# Side-chain changes in a nanobody against a glyoxalase-like protein

The starting design is a 120-residue nanobody (VHH) modelled against a glyoxalase-like domain-containing protein from Actinomycetes.

Target sequence: MATYIKSVTFDCADALVVGRFWAAALGGELEEDSTSDKSFVEAPGWGGPNLWFQRVPESKTTKLRMHFDLRAPDGVAAEVKRLEALGATVADNQREDDQREDDQGELVVMRDPEGNEFCVEL

Starting binder sequence: EVQLVESGGGVVQPGRSLRLSCAASGFTFSGHGMHWVRQAPGKGLEWIGNIFTSGSTYYNPSLKSLVTISRDDSTNTLYLQMNSLRAEDTAIYYCARLSGFEDDRVHKYWGKGTLVTVSS

Backbone model:
């Protein structure tokens, strides 16, 4: 039996801020014992991956070298709006007026509340 | 110490319904998500579903229409409602608690299980 990913750990400035965001974004749950120093998000289901956030003194200075690609099965535009309401921001203006206002096939790059990049796509 | 005790198993005819209970003690039940898992004879573990402290539920897609998980935080009790039982639902049923801070997925807290036998 091979090893497996049980969790993904992020360094952060405030583990409750990013922990709350990712719990809401992914439909998981922030564990009760979480603090601004360290937080845990239980993923829905059994297979994970769960998320750990741990506070570190150093700031993010460059873009991430690993990021999540999130499926938006009900549409990218709607999901972007939902994630913005949770505290995310759009990172790049890749939404251009190529054909119509309703752009369902494109990838949107976003940042979580601490600037961690991720992608939203179908 | 963390204790989880399942009950409500027994012999049941195919097509019937059954509700299992899991009594929790030794921890703040209302602060933890809970899972149901089963193991059929000679088979591996099969995850049934989970329920978060909010009441939000997630289910194994193959069982989604047959099961409902609920919780009663006032009595520290987790429930599994199973409908339209089949012979293949014969298994030992476990409730489980996962905690990132106290253990990892390998060291989950488990009950002893309750046997459900679906037989005519």
């Amino acid at each position: 039996m091979a090893t497996y990913i049980k969790s993904v750990t992020f360094d952060c400035a405030d583990a409750l801020v990013v922990g709350r965001f990712w719990a809401a974004a992914l439909g998981g749950e922030l564990e009760e014992d979480s603090t601004s120093d360290k937080s845990f998000v239980e993923a829905p289901g059994w297979g994970g991956p769960n998320l750990w956030f741990q506070r570190v003194p150093e700031s993010k200075t460059t873009k991430l070298r690993m990021h999540f690609d999130l499926r938006a099965p009900d549409g990218v535009a709607a999901e972007v709006k939902r994630l913005e309401a949770l505290g995310a921001t759009v990172a790049d203006n890749q939404r251009e007026d190529d054909q119509r206002e309703d752009d369902q096939g494109e990838l949107v790059v976003m940042r979580d509340p601490e600037g961690n990049e991720f992608c939203v796509e179908l | 110490e963390v204790q989880l005790v399942e009950s409500g198993g027994g012999v049941v005819q195919p097509g019937r319904s059954l509700r299992l209970s899991c009594a929790a003690s030794g921890f703040t039940f209302s602060g933890h998500g809970m899972h149901w898992v089963r193991q059929a004879p000679g088979k591996g573990l099969e995850w049934i579903g989970n329920i978060f402290t909010s009441g939000s539920t997630y289910y194994n897609p193959s069982l989604k229409s047959l099961v409902t998980i609920s919780r009663d935080d006032s009595t520290n009790t987790l429930y599994l409602q199973m409908n339209s039982l089949r012979a293949e639902d014969t298994a030992i049923y476990y409730c489980a608690r996962l905690s990132g801070f106290e253990d990892d997925r390998v060291h989950k807290y488990w009950g002893k299980g309750t046997l459900v036998t679906v037989s005519s």

Residues are numbered sequentially along each chain, not by an antibody scheme. All structures, and the direction of every shift in binding, are computed predictions that no measurement has confirmed.

The nanobody sits across strands and loops of the target. Its framework residues V37, W47 and W110 gather around target W46, together with H35 from CDR1 and K108 from CDR3. Binder H35 also hydrogen-bonds to target E42. In CDR2, F52 lies against the target's loops, T53 hydrogen-bonds to target E29, and binder N50 and Y58 bond to the backbone of target G45 and G27, respectively. In CDR3, S99 and G100 hydrogen-bond to target E31, F101 covers the adjoining surface, and E102 sits near the like charge of target D33.

Each candidate is made from the best design so far, called the parent, and compared with it.

## Candidate 1: F52M

With F52M in CDR2, the candidate is expected to be a weaker binder than the starting design. The parent's phenylalanine rests against target G28, E29, E42 and P44. A flat ring suits glycine and proline surfaces, and a flexible methionine may cover them less well. This is an inference, since the variant cannot be placed reliably on the target. F52 stays.

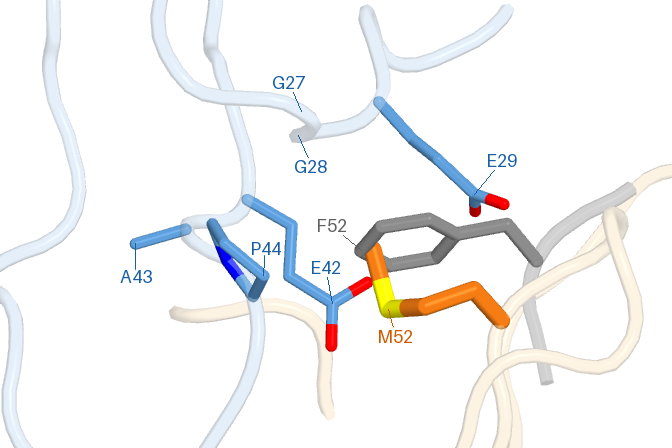
F52M beside target G28, E29, E42 and P44, with the old side chain in gray, the new one in orange and target residues in blue. Each close-up shows one of several predicted models, with close polar atoms joined by dashes; the text follows the consensus of the predictions, so the two can differ.

## Candidate 2: F101Y

F101Y, in CDR3, is also expected to give a weaker binder. Binder F101 touches target E31, D33, S34, K38, S39, F40 and W52. Tyrosine adds only a hydroxyl, but a ring with such close surroundings may have no room for it. The modelled complex is too uncertain to show where the hydroxyl goes, and the change is dropped.

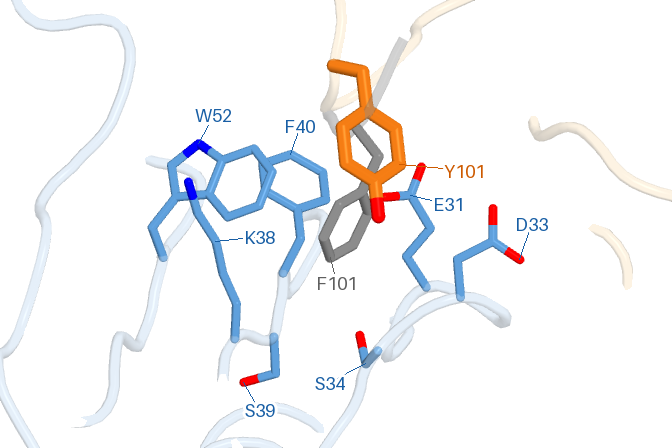
F101Y among target E31, D33, S34, K38, S39, F40 and W52.

## Candidate 3: H32Y

The CDR1 variant H32Y is expected to be a weaker binder than the parent. Binder H32 only grazes target E31, so there is little direct contact to lose. The tyrosine variant has no dependable placement, and the contacts do not explain the result. The histidine is retained.

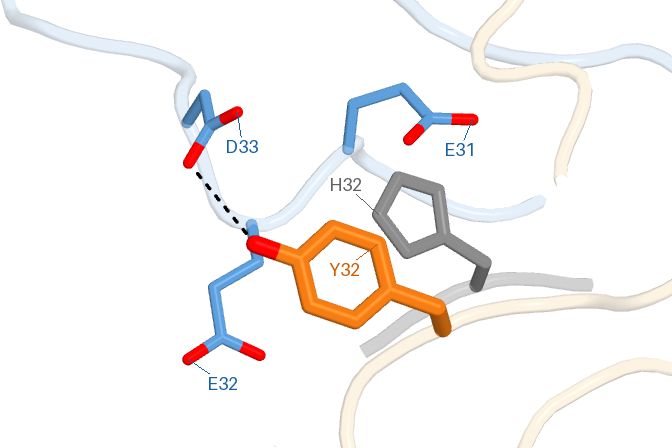
H32Y near target E31, E32 and D33.

## Candidate 4: G100L

A weaker binder is expected from G100L in CDR3. In the parent, the glycine backbone hydrogen-bonds to target E31. Glycine permits tight turns and close approach, so a leucine could crowd the site or reshape the loop, although the variant's contacts remain unresolved. The starting design is still the parent.

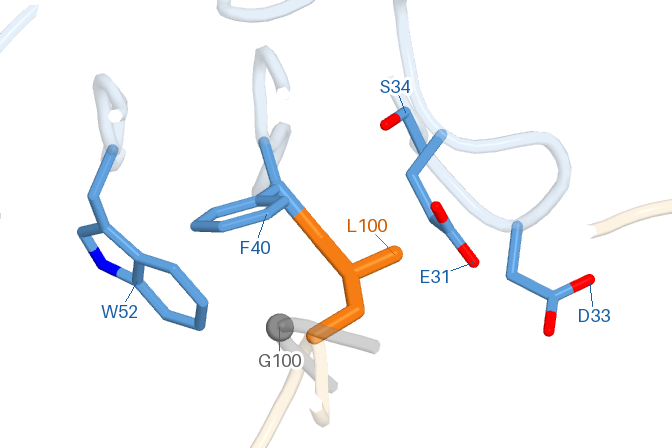
G100L with target E31, D33, S34, F40 and W52.

## Candidate 5: F101L

F101L is expected to make the nanobody a stronger binder. Leucine keeps the phenylalanine's contacts with target E31, D33, S34, K38, S39 and F40, giving up only W52. Elsewhere, binder D104 gains a salt bridge to target K38, binder V106 meets target F40, and binder H32 settles against target E31.

A smaller hydrophobic side chain may let CDR3 seat more closely, which would also fit the result for the larger tyrosine. F101L is carried forward.

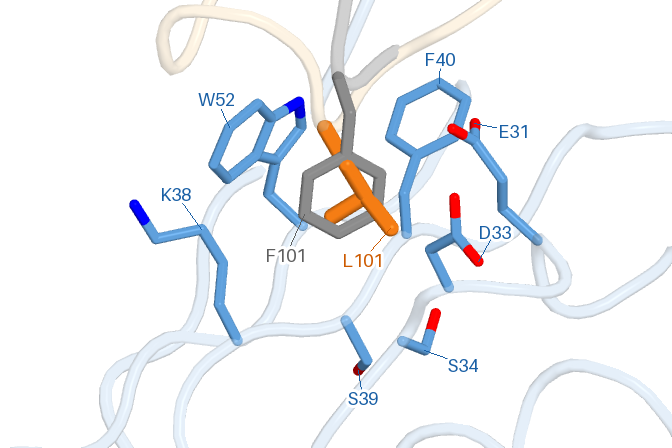
F101L surrounded by target E31, D33, S34, K38, S39, F40 and W52.

## Candidate 6: L98Y

Adding L98Y in CDR3 is expected to produce a weaker binder than the F101L parent. Binder L98 leans on target F40 and E42. Tyrosine keeps those contacts and adds a hydrogen bond to target N50, but the binder's own N50 loses its bond to the backbone of target G45. The larger ring may shift the interface enough to trade a valuable bond for a lesser one. The change is set aside.

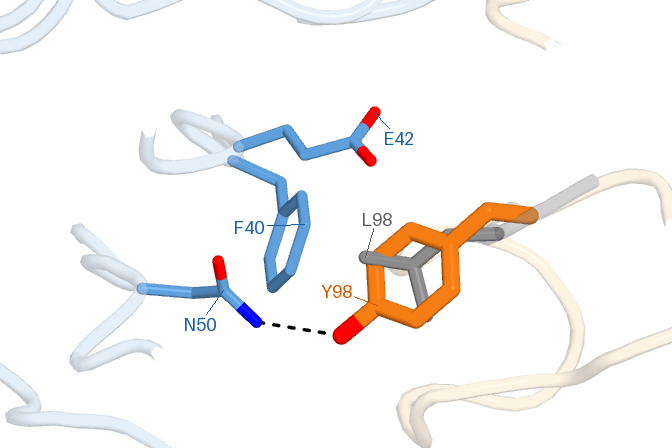
L98Y next to target F40, E42 and N50.

## Candidate 7: F52A

The F52A candidate is expected to be a much weaker binder. Alanine removes the ring that spans target G28, E29, E42 and P44, and no trustworthy bound arrangement emerges. A methyl group probably leaves most of that surface uncovered, so CDR2 would lose an important support. The parent keeps F52.

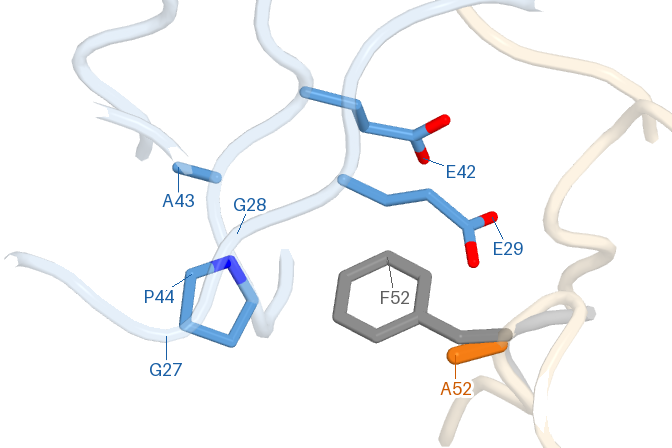
F52A laid onto the parent's pose, with target G27, G28, E29, E42, A43 and P44.

## Candidate 8: N50G

N50G, in the binder's CDR2, is likewise expected to give a far weaker binder. The parent's asparagine hydrogen-bonds to the backbone of target G45, and glycine has no side chain to do this. It may also loosen the base of CDR2. The variant's position is uncertain, but the result agrees with L98Y, where loss of the same bond accompanies a decline. Binder N50 stays.

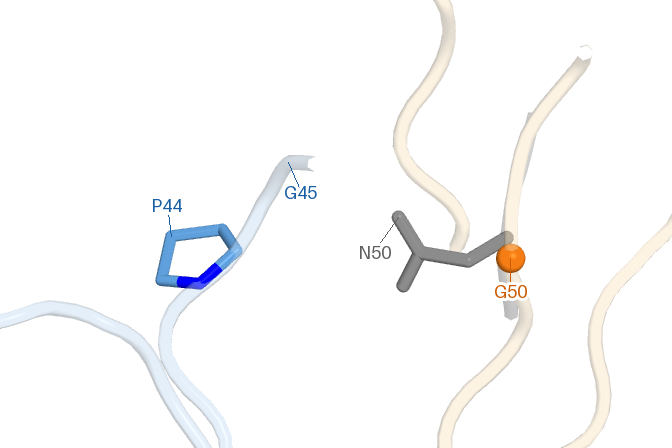
Binder change N50G opposite target P44 and G45.

## Candidate 9: F52T

With F52T, a much weaker binder is expected. Threonine is short, branched and polar, a poor substitute for a ring lying across target G28, E29, E42 and P44. Its own contacts cannot be assigned with confidence. Methionine, alanine and threonine all fall short, which suggests that this site needs a broad, flat hydrophobic face. The parent is unchanged.

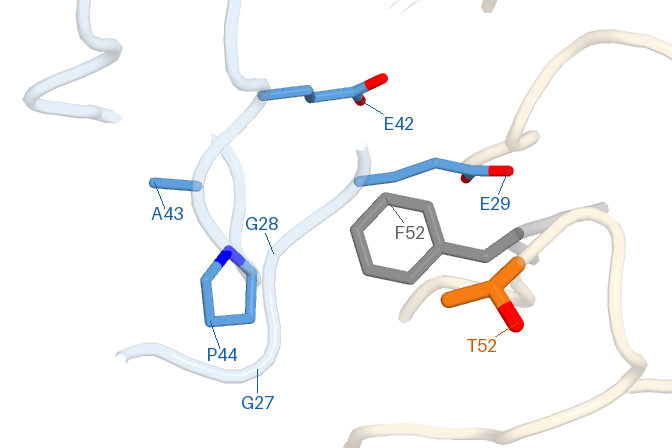
F52T facing target G28, E29, E42 and P44.

## Candidate 10: G100R

G100R is expected to yield a far weaker binder than the parent. Arginine might seem a natural partner for target E31, but the existing hydrogen bond comes from the binder's backbone, and the variant finds no convincing fit. Since a hydrophobic and a charged replacement both fare poorly, limited space or backbone geometry is the likelier cause. G100 is kept.

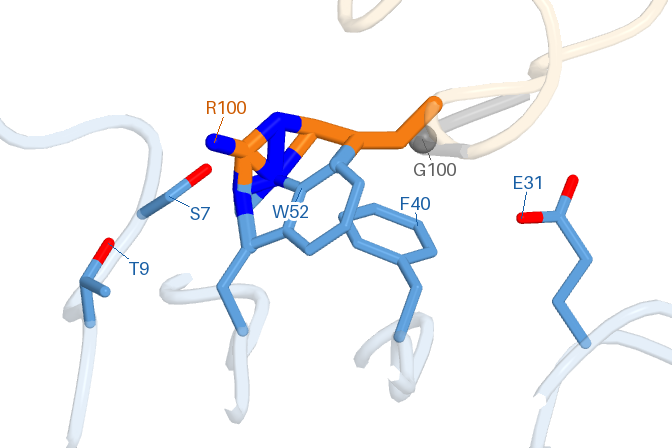
G100R with target S7, T9, E31, F40 and W52.

## Candidate 11: V106E

The CDR3 variant V106E is expected to be a stronger binder. Valine touches target F40 and W52. Glutamate preserves that packing and reaches farther, forming a salt bridge with target K6 and hydrogen bonds with target S7 and N50. Binder H32 loses its contact with target E31.

The site appears to suit both parts of glutamate, with aromatic rings beside its methylene groups and polar partners around its charged tip. The parent becomes F101L/V106E.

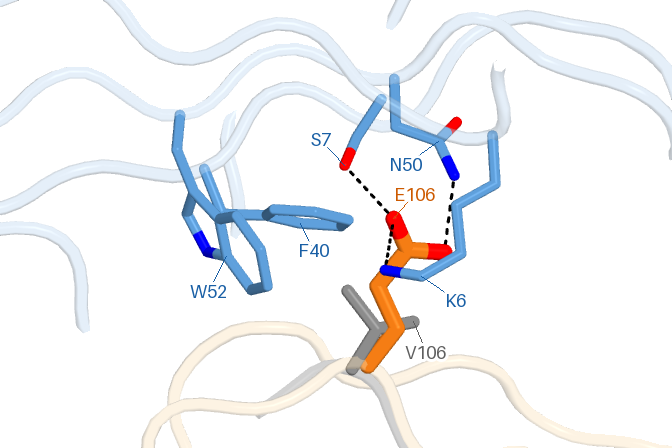
V106E among target K6, S7, F40, N50 and W52.

## Candidate 12: K108D

K108D, near the end of CDR3, is expected to make a weaker binder than F101L/V106E. Lysine lies against target W46, and aspartate exchanges that contact for a salt bridge with target K6. Binder F52 picks up target A43, but binder S99 and G100 lose their hydrogen bonds to target E31. Binder E106 also stops packing against target K6, and binder E102 comes near the like charge of target D33.

The new salt bridge may pull CDR3 out of position, costing more than it provides. The change is not kept.

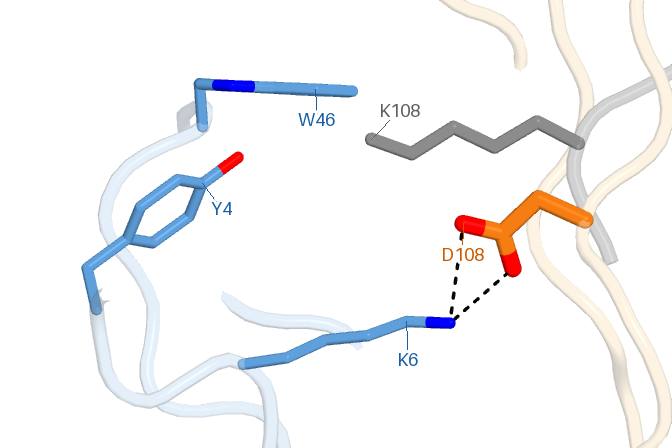
K108D near target Y4, K6 and W46.

## Candidate 13: T53R

A much weaker binder is expected when CDR2 carries T53R. Threonine rests on target E29 and hydrogen-bonds to it through both backbone and side chain. Arginine keeps the backbone bond and the packing, forms a salt bridge with E29, touches target E32 and bonds to the backbone of target L30. The backbone of binder S54 gains a bond to target E29 as well.

Farther away, however, binder Y58 loses its bond to the backbone of target G27, and binder G100 loses its bond to target E31. Accommodating the long side chain probably disturbs the wider fit despite the local gains. T53 stays.

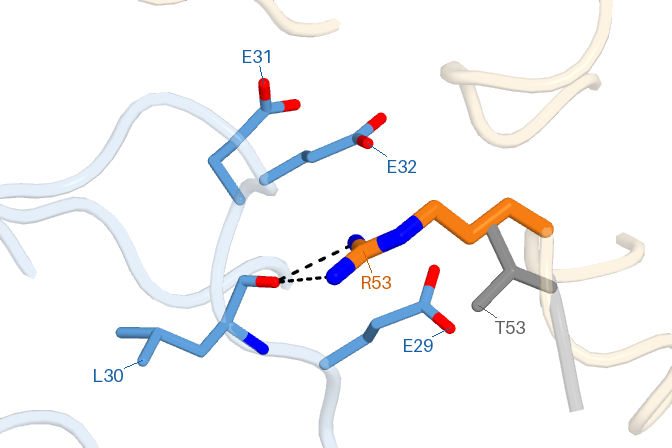
T53R alongside target E29, L30, E31 and E32.

## Candidate 14: S99I

With S99I in CDR3, the candidate is expected to be a far weaker binder. The serine hydroxyl hydrogen-bonds to target E31, whereas isoleucine makes no lasting contact with the target. Binder E106 also loses its packing against target N50. A bulky nonpolar group cannot donate a hydrogen bond to a carboxylate, which plausibly accounts for much of the drop. The parent retains S99.

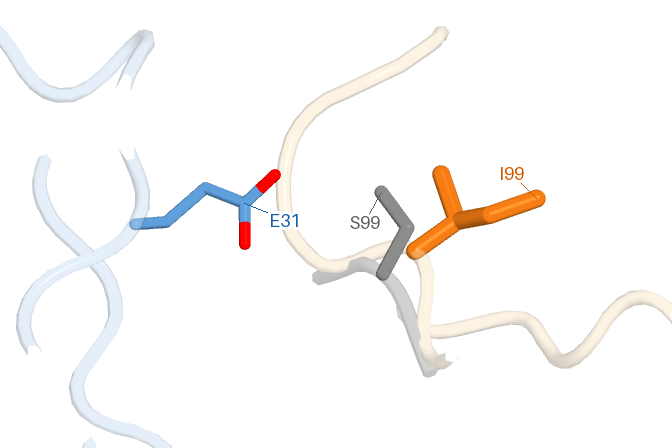
S99I beside target E31.

## Candidate 15: L98I

L98I is expected to leave the nanobody about as strong a binder as the parent. Isoleucine keeps the contact with target F40 and trades target E42 for W46. Binder H32 regains target E31, while binder E106 no longer packs against target K6 and N50. These gains and losses seem to cancel, suggesting that the position accepts either branching pattern at this size. L98 remains in the parent.

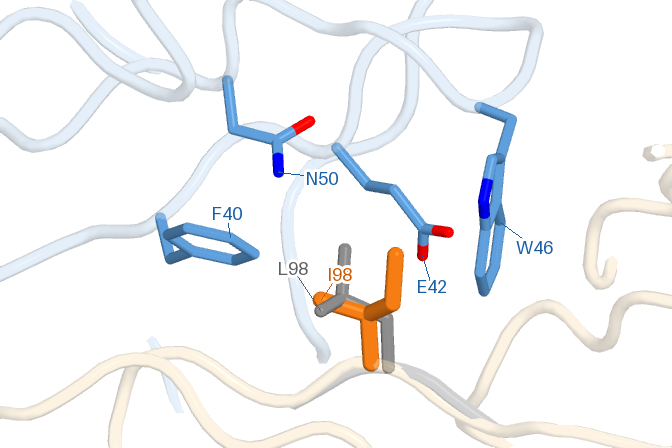
L98I with target F40, E42, W46 and N50.

## Candidate 16: K108W

K108W is expected to give a stronger binder than F101L/V106E. Like lysine, tryptophan contacts target W46, but it offers a broad, rigid aromatic surface. The backbone of binder G33 gains a hydrogen bond to target E29. Against this, packing is lost between binder H35 and target W46 and between binder E106 and target N50, and binder E102 approaches the like charge of target E31.

Better coverage of target W46 is a plausible reason, consistent with the decline when aspartate gives up that contact. K108W is carried forward.

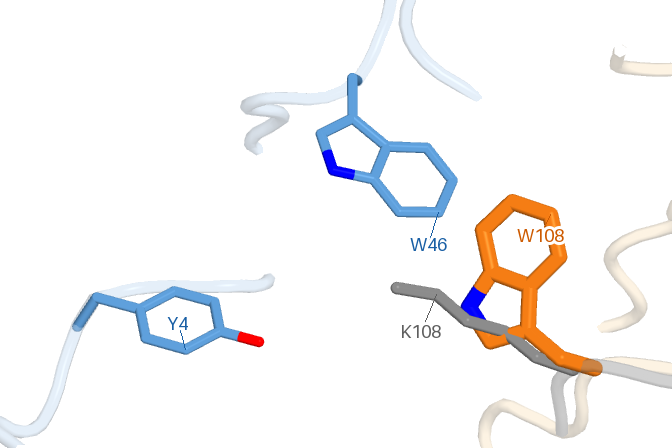
K108W next to target Y4 and W46.

## F101L/V106E/K108W

The best design of the series is F101L/V106E/K108W, with all of its changes in CDR3. It is expected to be a much stronger binder than the starting design, and its interface is predicted with confidence.

Final binder sequence: EVQLVESGGGVVQPGRSLRLSCAASGFTFSGHGMHWVRQAPGKGLEWIGNIFTSGSTYYNPSLKSLVTISRDDSTNTLYLQMNSLRAEDTAIYYCARLSGLEDDREHWYWGKGTLVTVSS

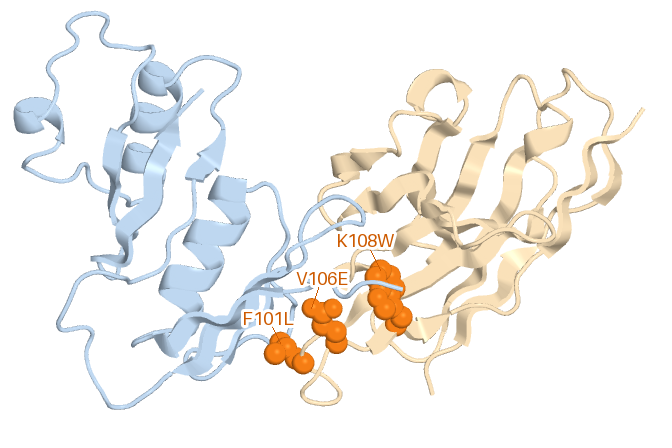
The whole final complex, with the target in pale blue, the binder in pale orange and the side chains of F101L/V106E/K108W as orange spheres.

## What this target wants from a binder

The predictions favor hydrophobic cover for the target's exposed rings. Binder V37, W47, W108 and W110 surround target W46, and the flat ring of binder F52 spans target G28 and P44. Beside target F40, medium aliphatic side chains do best: leucine at binder position 101, and leucine or isoleucine at 98.

They also favor compact polar contacts. Binder T53 holds target E29, binder S99 and G100 hold target E31, and binder N50 bonds to the backbone of target G45. Charge appears useful where it fits the existing pose, as with binder E106 at target K6. Binder D104 similarly pairs with target K38, though no candidate tests it directly.

The predictions disfavor smaller or more flexible replacements for binder F52, glycine at 50, bulky side chains at 99 or 100, and tyrosine at 32, 98 or 101. Arginine at 53 and aspartate at 108 are also best avoided: each makes a salt bridge, yet loses hydrogen bonding to target E31 elsewhere and is expected to give a weaker binder.